# Editing an antibody Fv against an Enterococcus cyclophilin-like fold protein

The target is a cyclophilin-like fold protein from Enterococcus: MIRLRINGTEFHVVLEKNSAVKKLQEILPDTFSMNDLHQNEKYYDLSQKLPTNAQRVGMIEAGDVMLYGNSTLVIFYHSFETSYSYTRIGRIKNEGNLADQLGNGALEVERIH

The starting Fv, numbered sequentially along each chain, is: VH: QVQLVQSGAELKKPGASVKLSCKASGYDFDNHDISWVKQATGQGLEWIGEINPLSDDTYYNEKFKGRATLTADKSTSTAYMELRSLRSEDSAVYFCAREKYKRGLDIWGTGTTVTVSS VL: DIQMTQSPSSLSASVGDRVTITCKASDHIRGYLAWYQQKPGQAPRLLISGASTLQTGVPSRFSGSGTGKDYTLTISSLQPEDFATYYCQQVKRKPRTFGGGTKVEIK

In silico complex, binder last:
Amino acid sequence: MIRLRINGTEFHVVLEKNSAVKKLQEILPDTFSMNDLHQNEKYYDLSQKLPTNAQRVGMIEAGDVMLYGNSTLVIFYHSFETSYSYTRIGRIKNEGNLADQLGNGALEVERIH
Amino acid sequence: QVQLVQSGAELKKPGASVKLSCKASGYDFDNHDISWVKQATGQGLEWIGEINPLSDDTYYNEKFKGRATLTADKSTSTAYMELRSLRSEDSAVYFCAREKYKRGLDIWGTGTTVTVSS
Amino acid sequence: DIQMTQSPSSLSASVGDRVTITCKASDHIRGYLAWYQQKPGQAPRLLISGASTLQTGVPSRFSGSGTGKDYTLTISSLQPEDFATYYCQQVKRKPRTFGGGTKVEIK
Repeated sequence: MIRLRINGTEFHVVLEKNSAVKKLQEILPDTFSMNDLHQNEKYYDLSQKLPTNAQRVGMIEAGDVMLYGNSTLVIFYHSFETSYSYTRIGRIKNEGNLADQLGNGALEVERIH
Repeated sequence: QVQLVQSGAELKKPGASVKLSCKASGYDFDNHDISWVKQATGQGLEWIGEINPLSDDTYYNEKFKGRATLTADKSTSTAYMELRSLRSEDSAVYFCAREKYKRGLDIWGTGTTVTVSS
Repeated sequence: DIQMTQSPSSLSASVGDRVTITCKASDHIRGYLAWYQQKPGQAPRLLISGASTLQTGVPSRFSGSGTGKDYTLTISSLQPEDFATYYCQQVKRKPRTFGGGTKVEIK
């Protein structure tokens, strides 16, 4: 599990068990900025490559955390069908409306140890 | 510097095949999709398809499905497009281009002219 | 497939003019839109991603806007080097689709 603080709110990311997640936990900065991709997803281009197992997912759900390619970390905050392949990283466990909590702009993210 | 270097011009007869190359340099080839785009003389841009070099996953425009084959060689950082059963309407410039995840085609090759004539 | 209708197909303008080009999608694309410039004999150049994000090295006289199905590229004060053909492209879904292009010519 990874704990993130965004806009004063703590989010818990329930992690998959894979080599991408293991490496991600080693290299993810204590603070980083995520850019917004047109009110649908937040992304962060990692400084290092991760091991991958990209698969078609069919349906994205709000809260999904995915790796695109070998270095683009994506947090989705809407649900939709997709033809894209991702390596699954995890899912934000959250009770509220994630779109409202994350907002439309860039995020300043703090990793809580 | 980031660039895509495409193979030279091709002159082909109808019914033949052509295989175009697109060599990437200056960036991590596995980290981005490669799209192929057709432009006939004096015409607009037409998307042919894309390949993910990491997974070899492909997606084709239906118009080209069955005639176009996209491949990638990670060891040489080179993408390929093979177009079979060539017709006169396949005469065009063919571009390869790098896609940044849902952010468009940010680096383009200079294009390869294919001429199909009897 | 998402069709992109671009207008006008051509326009004539003078240096210093404000130029507006529009692109309409057949379905909502939520700002997953790119704008390209192409000069004769050259490959297209990415100007704008995400409907409004200016690419590095692109002059600030270019701007993009829009939401849903309707998107606009604006050149605030046309320069001699801006006479070219402009294309939009939706990047929300596969297959990717381009608009038909807008040729901007010198008046």

All structures here are modeled, so every effect on binding is a prediction rather than a measurement.

## Heavy-chain D57E

Heavy-chain D57, in CDR-H2, forms a salt bridge with target R56 and a hydrogen bond to target S85. With glutamate there, predicted binding is about the same. Both links survive, suggesting that the site tolerates the extra methylene. The starting design remains the incumbent, the best so far.

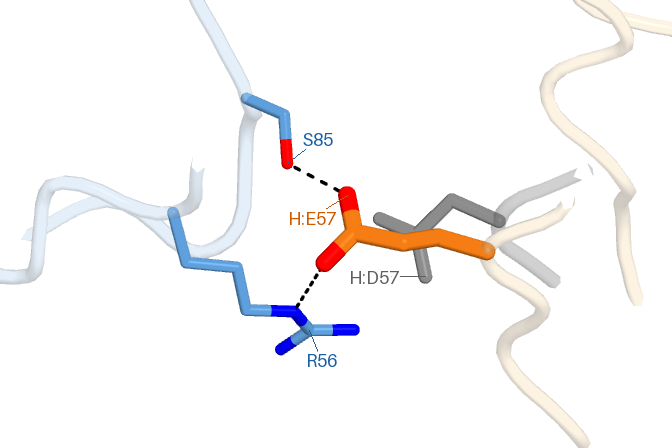
Heavy-chain D57E beside target R56 and S85, with the old side chain gray, the new one orange and target residues blue. Each close-up shows one of several predicted models, with close polar atoms joined by dashes; some don't hold up in repeat predictions, and the text doesn't count them.

## Heavy-chain D28T and L54V, light-chain V91Y

Heavy-chain D28 pairs with target K49 and hydrogen-bonds to N70, heavy-chain L54 rests against target T52 and G69, and light-chain V91 has no lasting contact. This candidate is predicted to bind better and becomes the incumbent.

The threonine only grazes target K49 and the new valine loses contact, but the tyrosine lies against target H38. That aromatic contact may outweigh the losses, which include three light-chain hydrogen bonds, although no single edit can be credited.

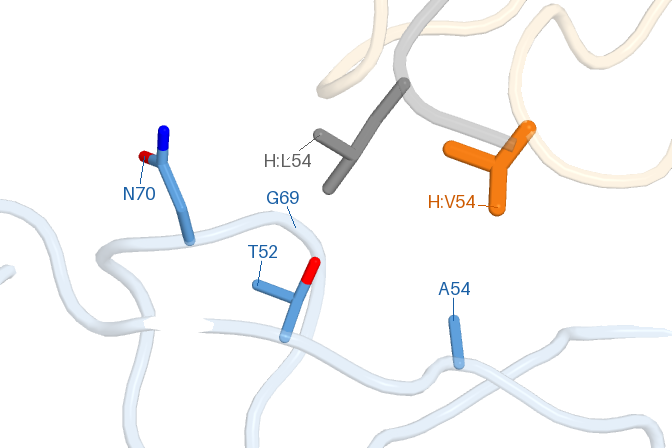
Heavy-chain L54V with target T52, A54, G69 and N70.

## Heavy-chain D57N and R103G, light-chain G31S

Heavy-chain D57 pairs with target R56, heavy-chain R103 lies against target L37 and Y43 and hydrogen-bonds to the latter, and light-chain G31 brushes target H38. Computed binding goes down sharply, and the edits are dropped.

No reliable pose emerges, so the new contacts are unknown. Glycine removes a whole interface side chain and may loosen CDR-H3, but the other edits could contribute.

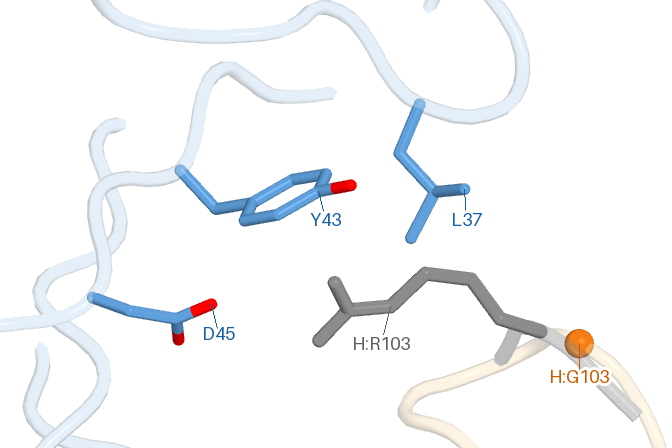
Heavy-chain R103G with target L37, Y43 and D45.

## Heavy-chain Y101F

Heavy-chain Y101, in CDR-H3, nestles among target L37, E41, Y68, V74, Y84 and Y86, hydrogen-bonding to E41 and Y86. Predicted affinity is lower with phenylalanine, so tyrosine stays.

The ring keeps much of its packing but loses both hydrogen bonds. This partly hydrophobic pocket apparently also needs a partner for its polar groups.

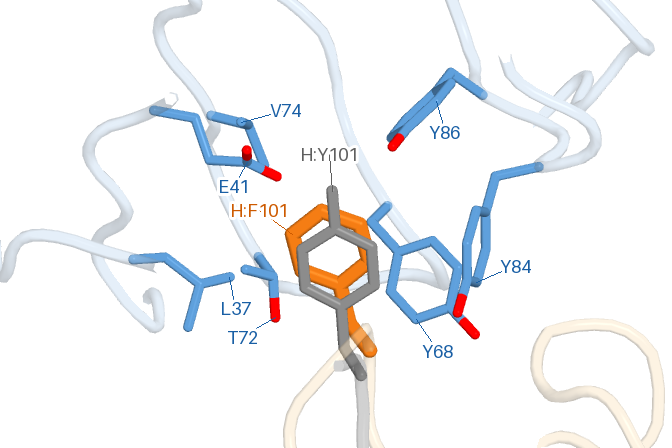
Heavy-chain Y101F among target residues including E41, Y68 and Y86.

## Light-chain R30H and Y32W

In CDR-L1, light-chain R30 skims target H38 and Q39, while light-chain Y32 leans on target H38. The predicted effect of the pair is negative, and neither is kept.

Tryptophan still meets target H38, the new histidine makes no stable contact, and heavy-chain V54 reaches target A54. These modest changes do not clearly explain the decline.

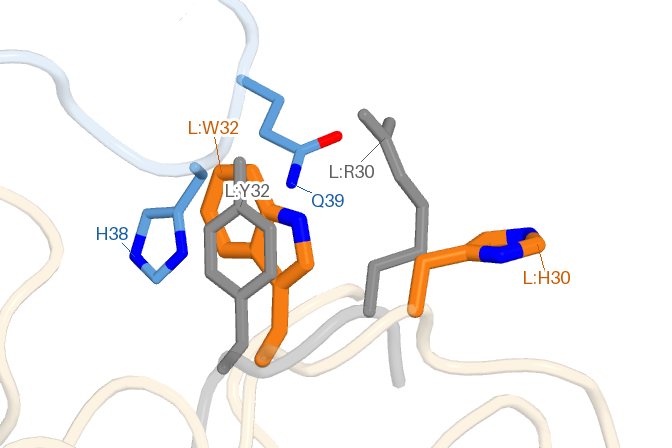
Light-chain Y32W and R30H near target H38 and Q39.

## Heavy-chain Y101D, light-chain G31E

Heavy-chain Y101 fills its pocket, whereas light-chain G31 only grazes target H38. The candidate is inferior by the score and is set aside.

The glutamate gains a hydrogen bond to target Q39, but the aspartate touches only target Y68. It probably leaves the pocket underfilled and brings a like charge near target E41.

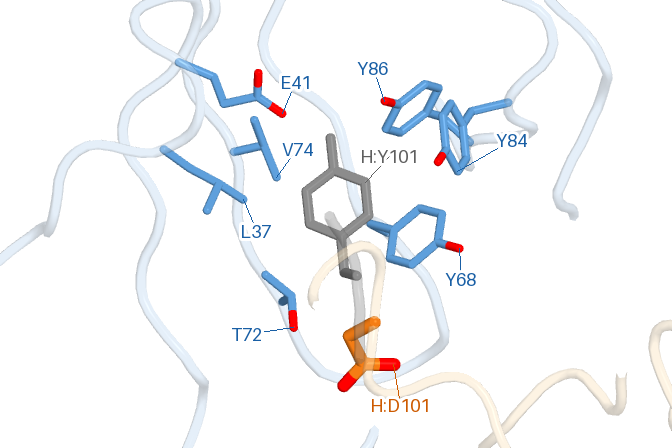
Heavy-chain Y101D among target residues including L37, E41 and Y68.

## Heavy-chain D57S

Serine replaces heavy-chain D57, the salt-bridge partner of target R56. Computed binding is essentially unchanged, and the incumbent stands. Serine hydrogen-bonds to the same arginine, so a neutral polar partner seems sufficient.

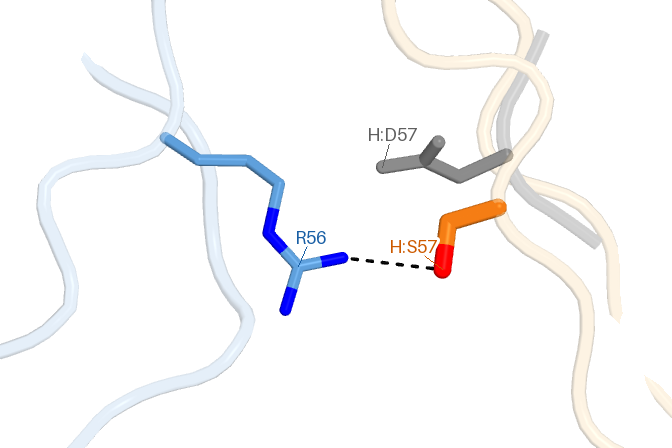
Heavy-chain D57S beside target R56.

## Heavy-chain R103K

Heavy-chain R103 lies along target L37 and Y43 and hydrogen-bonds to Y43. The lysine candidate is predicted to bind worse and is discarded.

Lysine preserves the charge and the hydrogen bond but loses the packing. Covering these two target side chains may matter more than carrying a positive charge.

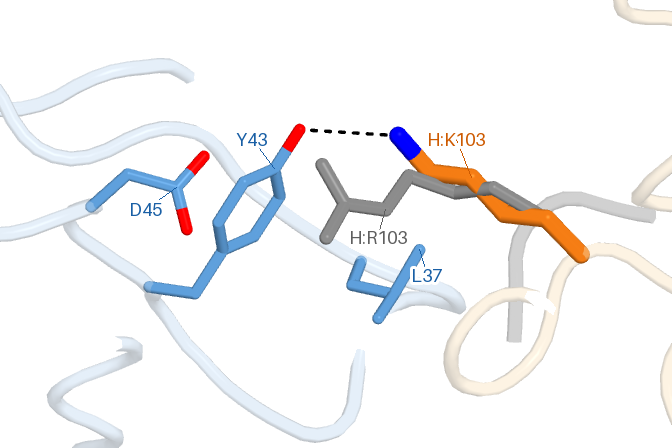
Heavy-chain R103K with target L37, Y43 and D45.

## Heavy-chain E99Y and R103K, light-chain G31I

Heavy-chain E99 hydrogen-bonds to target Y84, heavy-chain R103 covers target L37 and Y43, and light-chain G31 sits at the edge of target H38. Predicted affinity is far lower, so the incumbent holds.

The complex cannot be modeled with confidence. Two bulkier residues may compound the cost of the lysine, but there are no contacts to confirm this.

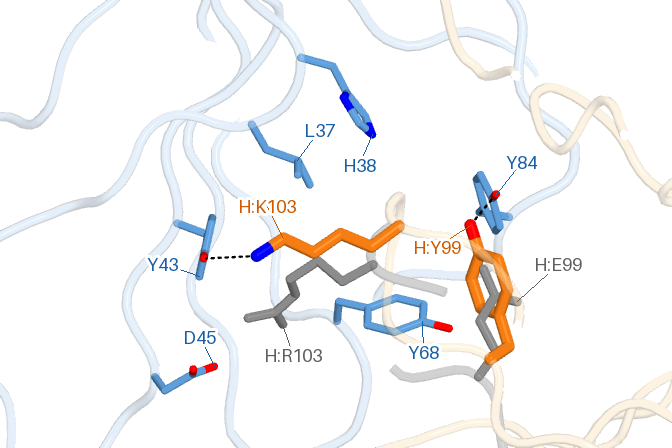
Heavy-chain R103K and E99Y with target residues including L37, Y43 and Y84.

## Heavy-chain S55V

Heavy-chain S55, in CDR-H2, has no persistent contact with the target. With valine, computed binding goes up, and the edit is carried forward.

Valine settles against target A54, and light-chain R30 regains a hydrogen bond to the backbone of target Q39. A small added hydrophobic contact is the likely benefit.

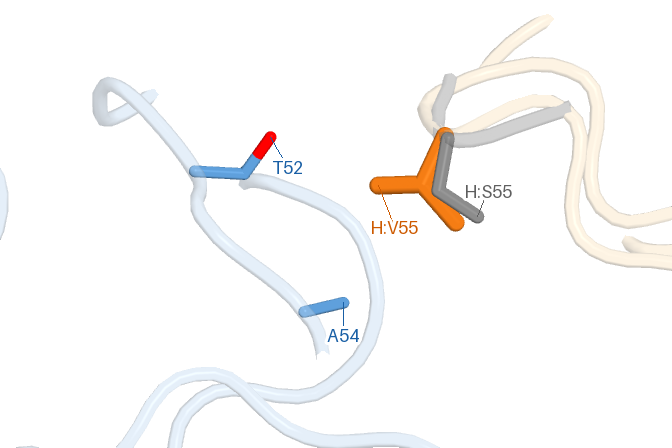
Heavy-chain S55V near target T52 and A54, with the old binder laid onto the new pose.

## Light-chain K94L

Light-chain K94, in CDR-L3, rests on target S83 and Y84. The predicted effect of leucine is negative, and lysine is retained.

Leucine finds no steady partner, and hydrogen bonds to target Q39, Y43 and Y84 disappear elsewhere. A shorter, branched side chain may be unable to follow this target loop as lysine does.

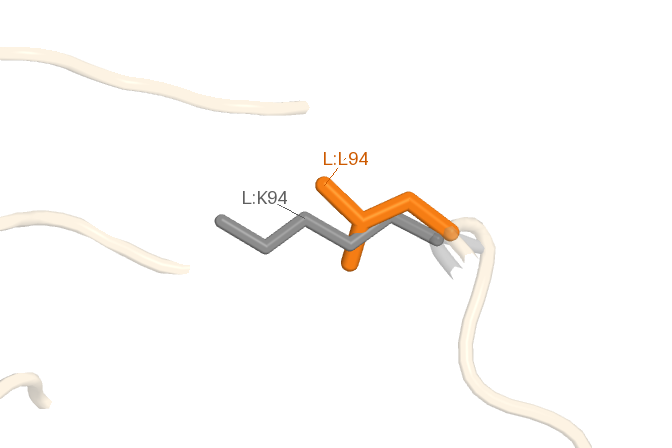
Light-chain K94L, with the old binder laid onto the new pose and no target residue close enough to draw.

## Heavy-chain Y101L and R103N, light-chain K92I

Heavy-chain Y101 occupies its pocket, heavy-chain R103 now engages target Y43 and D45, and light-chain K92 has no regular partner. This candidate is predicted to bind worse and is not kept.

Isoleucine reaches target F80, but leucine lacks the tyrosine's hydrogen bonds and asparagine merely brushes target L37 and H38. The CDR-H3 losses probably exceed the light-chain gain.

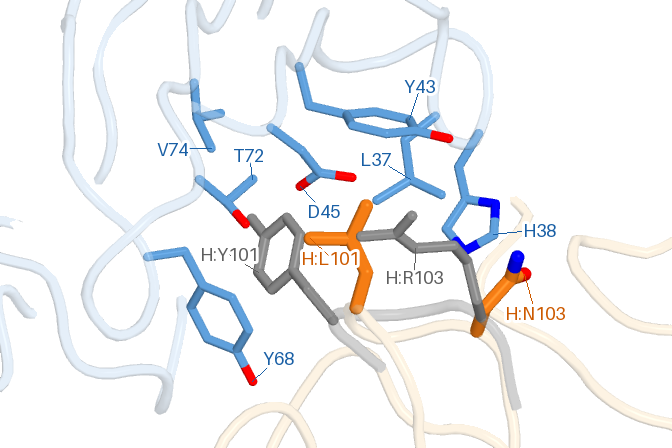
Heavy-chain Y101L and R103N with target residues including L37, Y43 and Y68.

## Heavy-chain D33H

Heavy-chain D33, in CDR-H1, hydrogen-bonds to target Y68. With histidine, predicted affinity is far higher, making this the incumbent.

The ring lies against target Y84. Heavy-chain N31 and V55 gain backbone hydrogen bonds to target Y68 and R56, respectively, although light-chain R96 loses its bond to target Y84. Aromatic packing and closer seating of neighboring loops may explain the gain, and shedding a negative charge could also help.

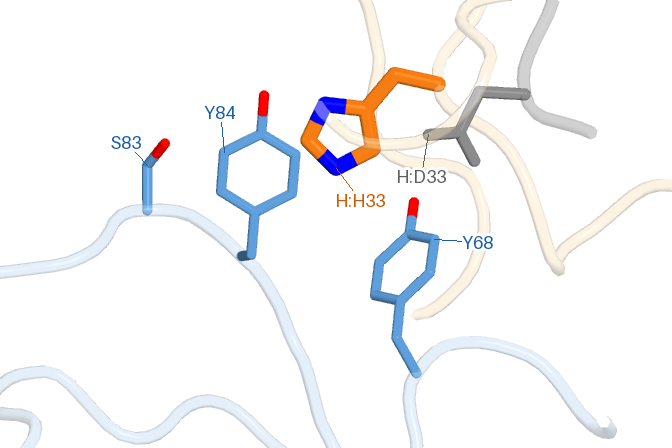
Heavy-chain D33H with target Y68, S83 and Y84.

## Heavy-chain E99R and Y101M, light-chain K94H

Heavy-chain E99 bonds to target Y84, heavy-chain Y101 to target E41 and Y86, and light-chain K94 to target S83. The candidate is greatly inferior by the score and is rejected.

The pose shifts. The new histidine engages target S83 and Y84, but the arginine and heavy-chain H33 turn to target Y68, and methionine lacks the pocket's hydrogen bonds. The combination seems to disrupt the arrangement around target Y84.

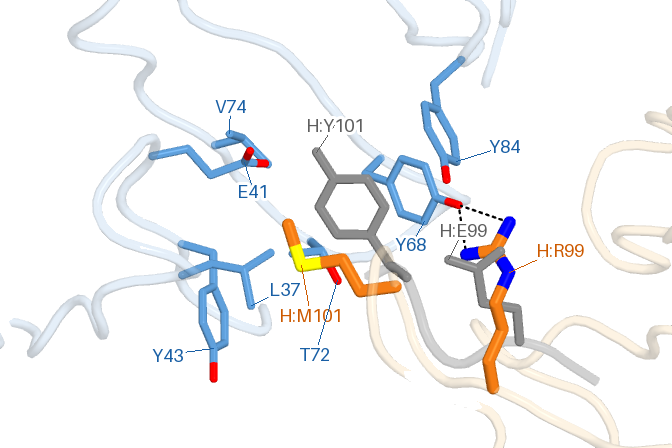
Heavy-chain Y101M and E99R with target residues including E41, Y68 and Y84.

## Heavy-chain V55I

Heavy-chain V55 now touches target R56 and bonds to it through its own backbone. Computed binding goes down with isoleucine, so valine stays.

Isoleucine only skims target A54, R56 and S85, and heavy-chain V54 loses its contact with target A54. Since valine outperforms both serine and isoleucine, the site appears to favor a nonpolar group of limited size.

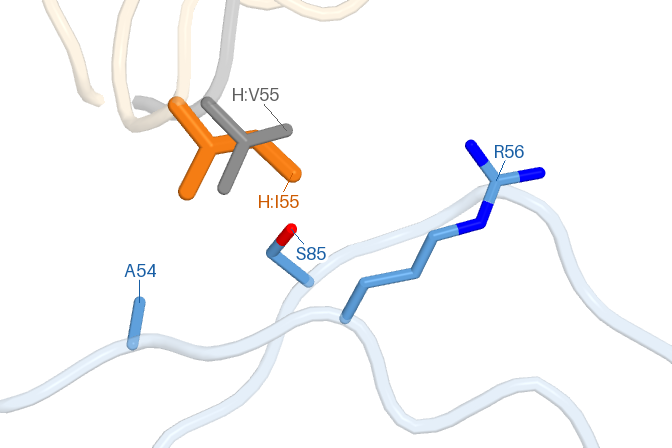
Heavy-chain V55I with target A54, R56 and S85.

## Light-chain Y32S

Light-chain Y32 leans on target H38 and hydrogen-bonds to N40. The predicted effect of serine is roughly neutral, and the incumbent keeps tyrosine. Serine both touches and hydrogen-bonds to target H38, which may compensate for the missing ring.

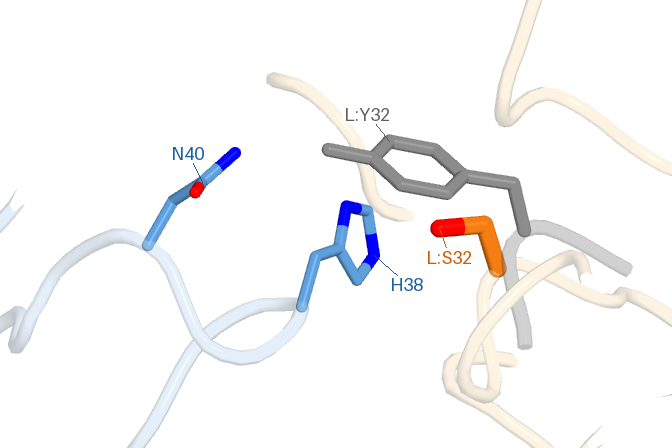
Light-chain Y32S beside target H38 and N40.

## Heavy-chain V54L and R103M

Heavy-chain V54 contacts target A54. Heavy-chain R103 covers target L37 and Y43, with a hydrogen bond to Y43 and a salt bridge to D45. The candidate is predicted to bind better, and both edits are kept.

The restored leucine spans target A54 and G69, while methionine keeps the arginine's packing without its polar links. This fits the inference that packing matters more than charge at heavy-chain position 103, although the leucine could account for the gain.

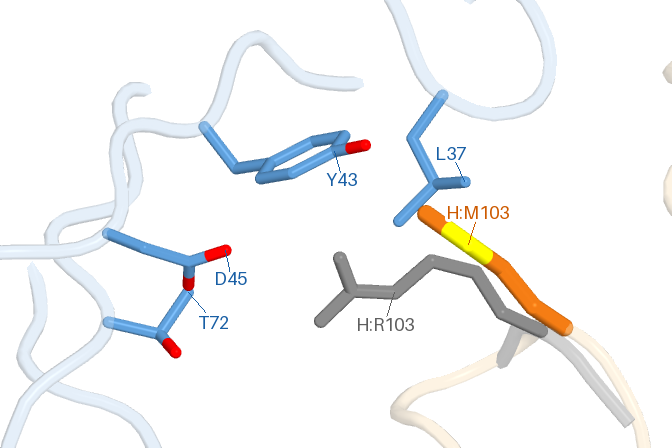
Heavy-chain R103M with target L37, Y43, D45 and T72.

## What the target wants from a binder

The best design carries heavy-chain D28T, D33H, S55V and R103M with light-chain V91Y. Its interface is modeled confidently, and it is predicted to bind far better than the start.

Its sequence is: VH: QVQLVQSGAELKKPGASVKLSCKASGYTFDNHHISWVKQATGQGLEWIGEINPLVDDTYYNEKFKGRATLTADKSTSTAYMELRSLRSEDSAVYFCAREKYKMGLDIWGTGTTVTVSS VL: DIQMTQSPSSLSASVGDRVTITCKASDHIRGYLAWYQQKPGQAPRLLISGASTLQTGVPSRFSGSGTGKDYTLTISSLQPEDFATYYCQQYKRKPRTFGGGTKVEIK

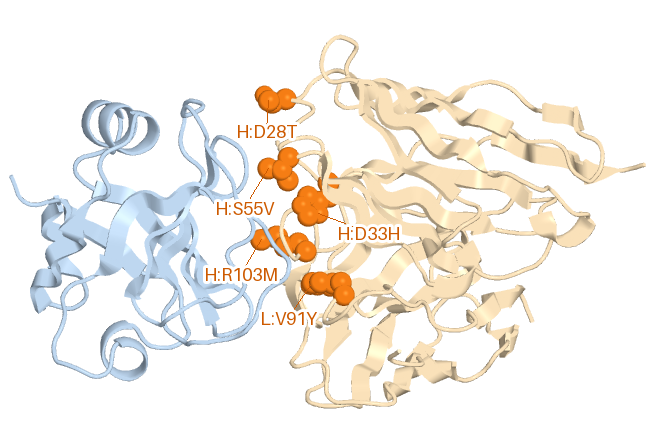
The final complex, with the target pale blue, the binder pale orange and side chains that differ from the start as orange spheres.

The predictions favor an interface centered on heavy-chain Y101, whose ring fills a pocket while its hydroxyl bonds to target E41 and Y86. Beside it, heavy-chain K102, never edited, pairs with target E41. The target's S83–Y84 loop is best served by heavy-chain H33, the largest predicted gain, alongside heavy-chain E99 and light-chain K94.

Around this core, they favor valine at heavy-chain 55 and a long side chain at heavy-chain 103 that covers target L37 and Y43. Heavy-chain T28, L54 and M103 and light-chain Y91 have support only from combined edits. Heavy-chain 57 tolerates glutamate or serine, and light-chain 32 tolerates serine.

The predictions argue against replacing heavy-chain Y101 or placing leucine at light-chain 94. They also caution against trusting edits that look conservative, since heavy-chain Y101F, R103K and V55I each lower computed binding.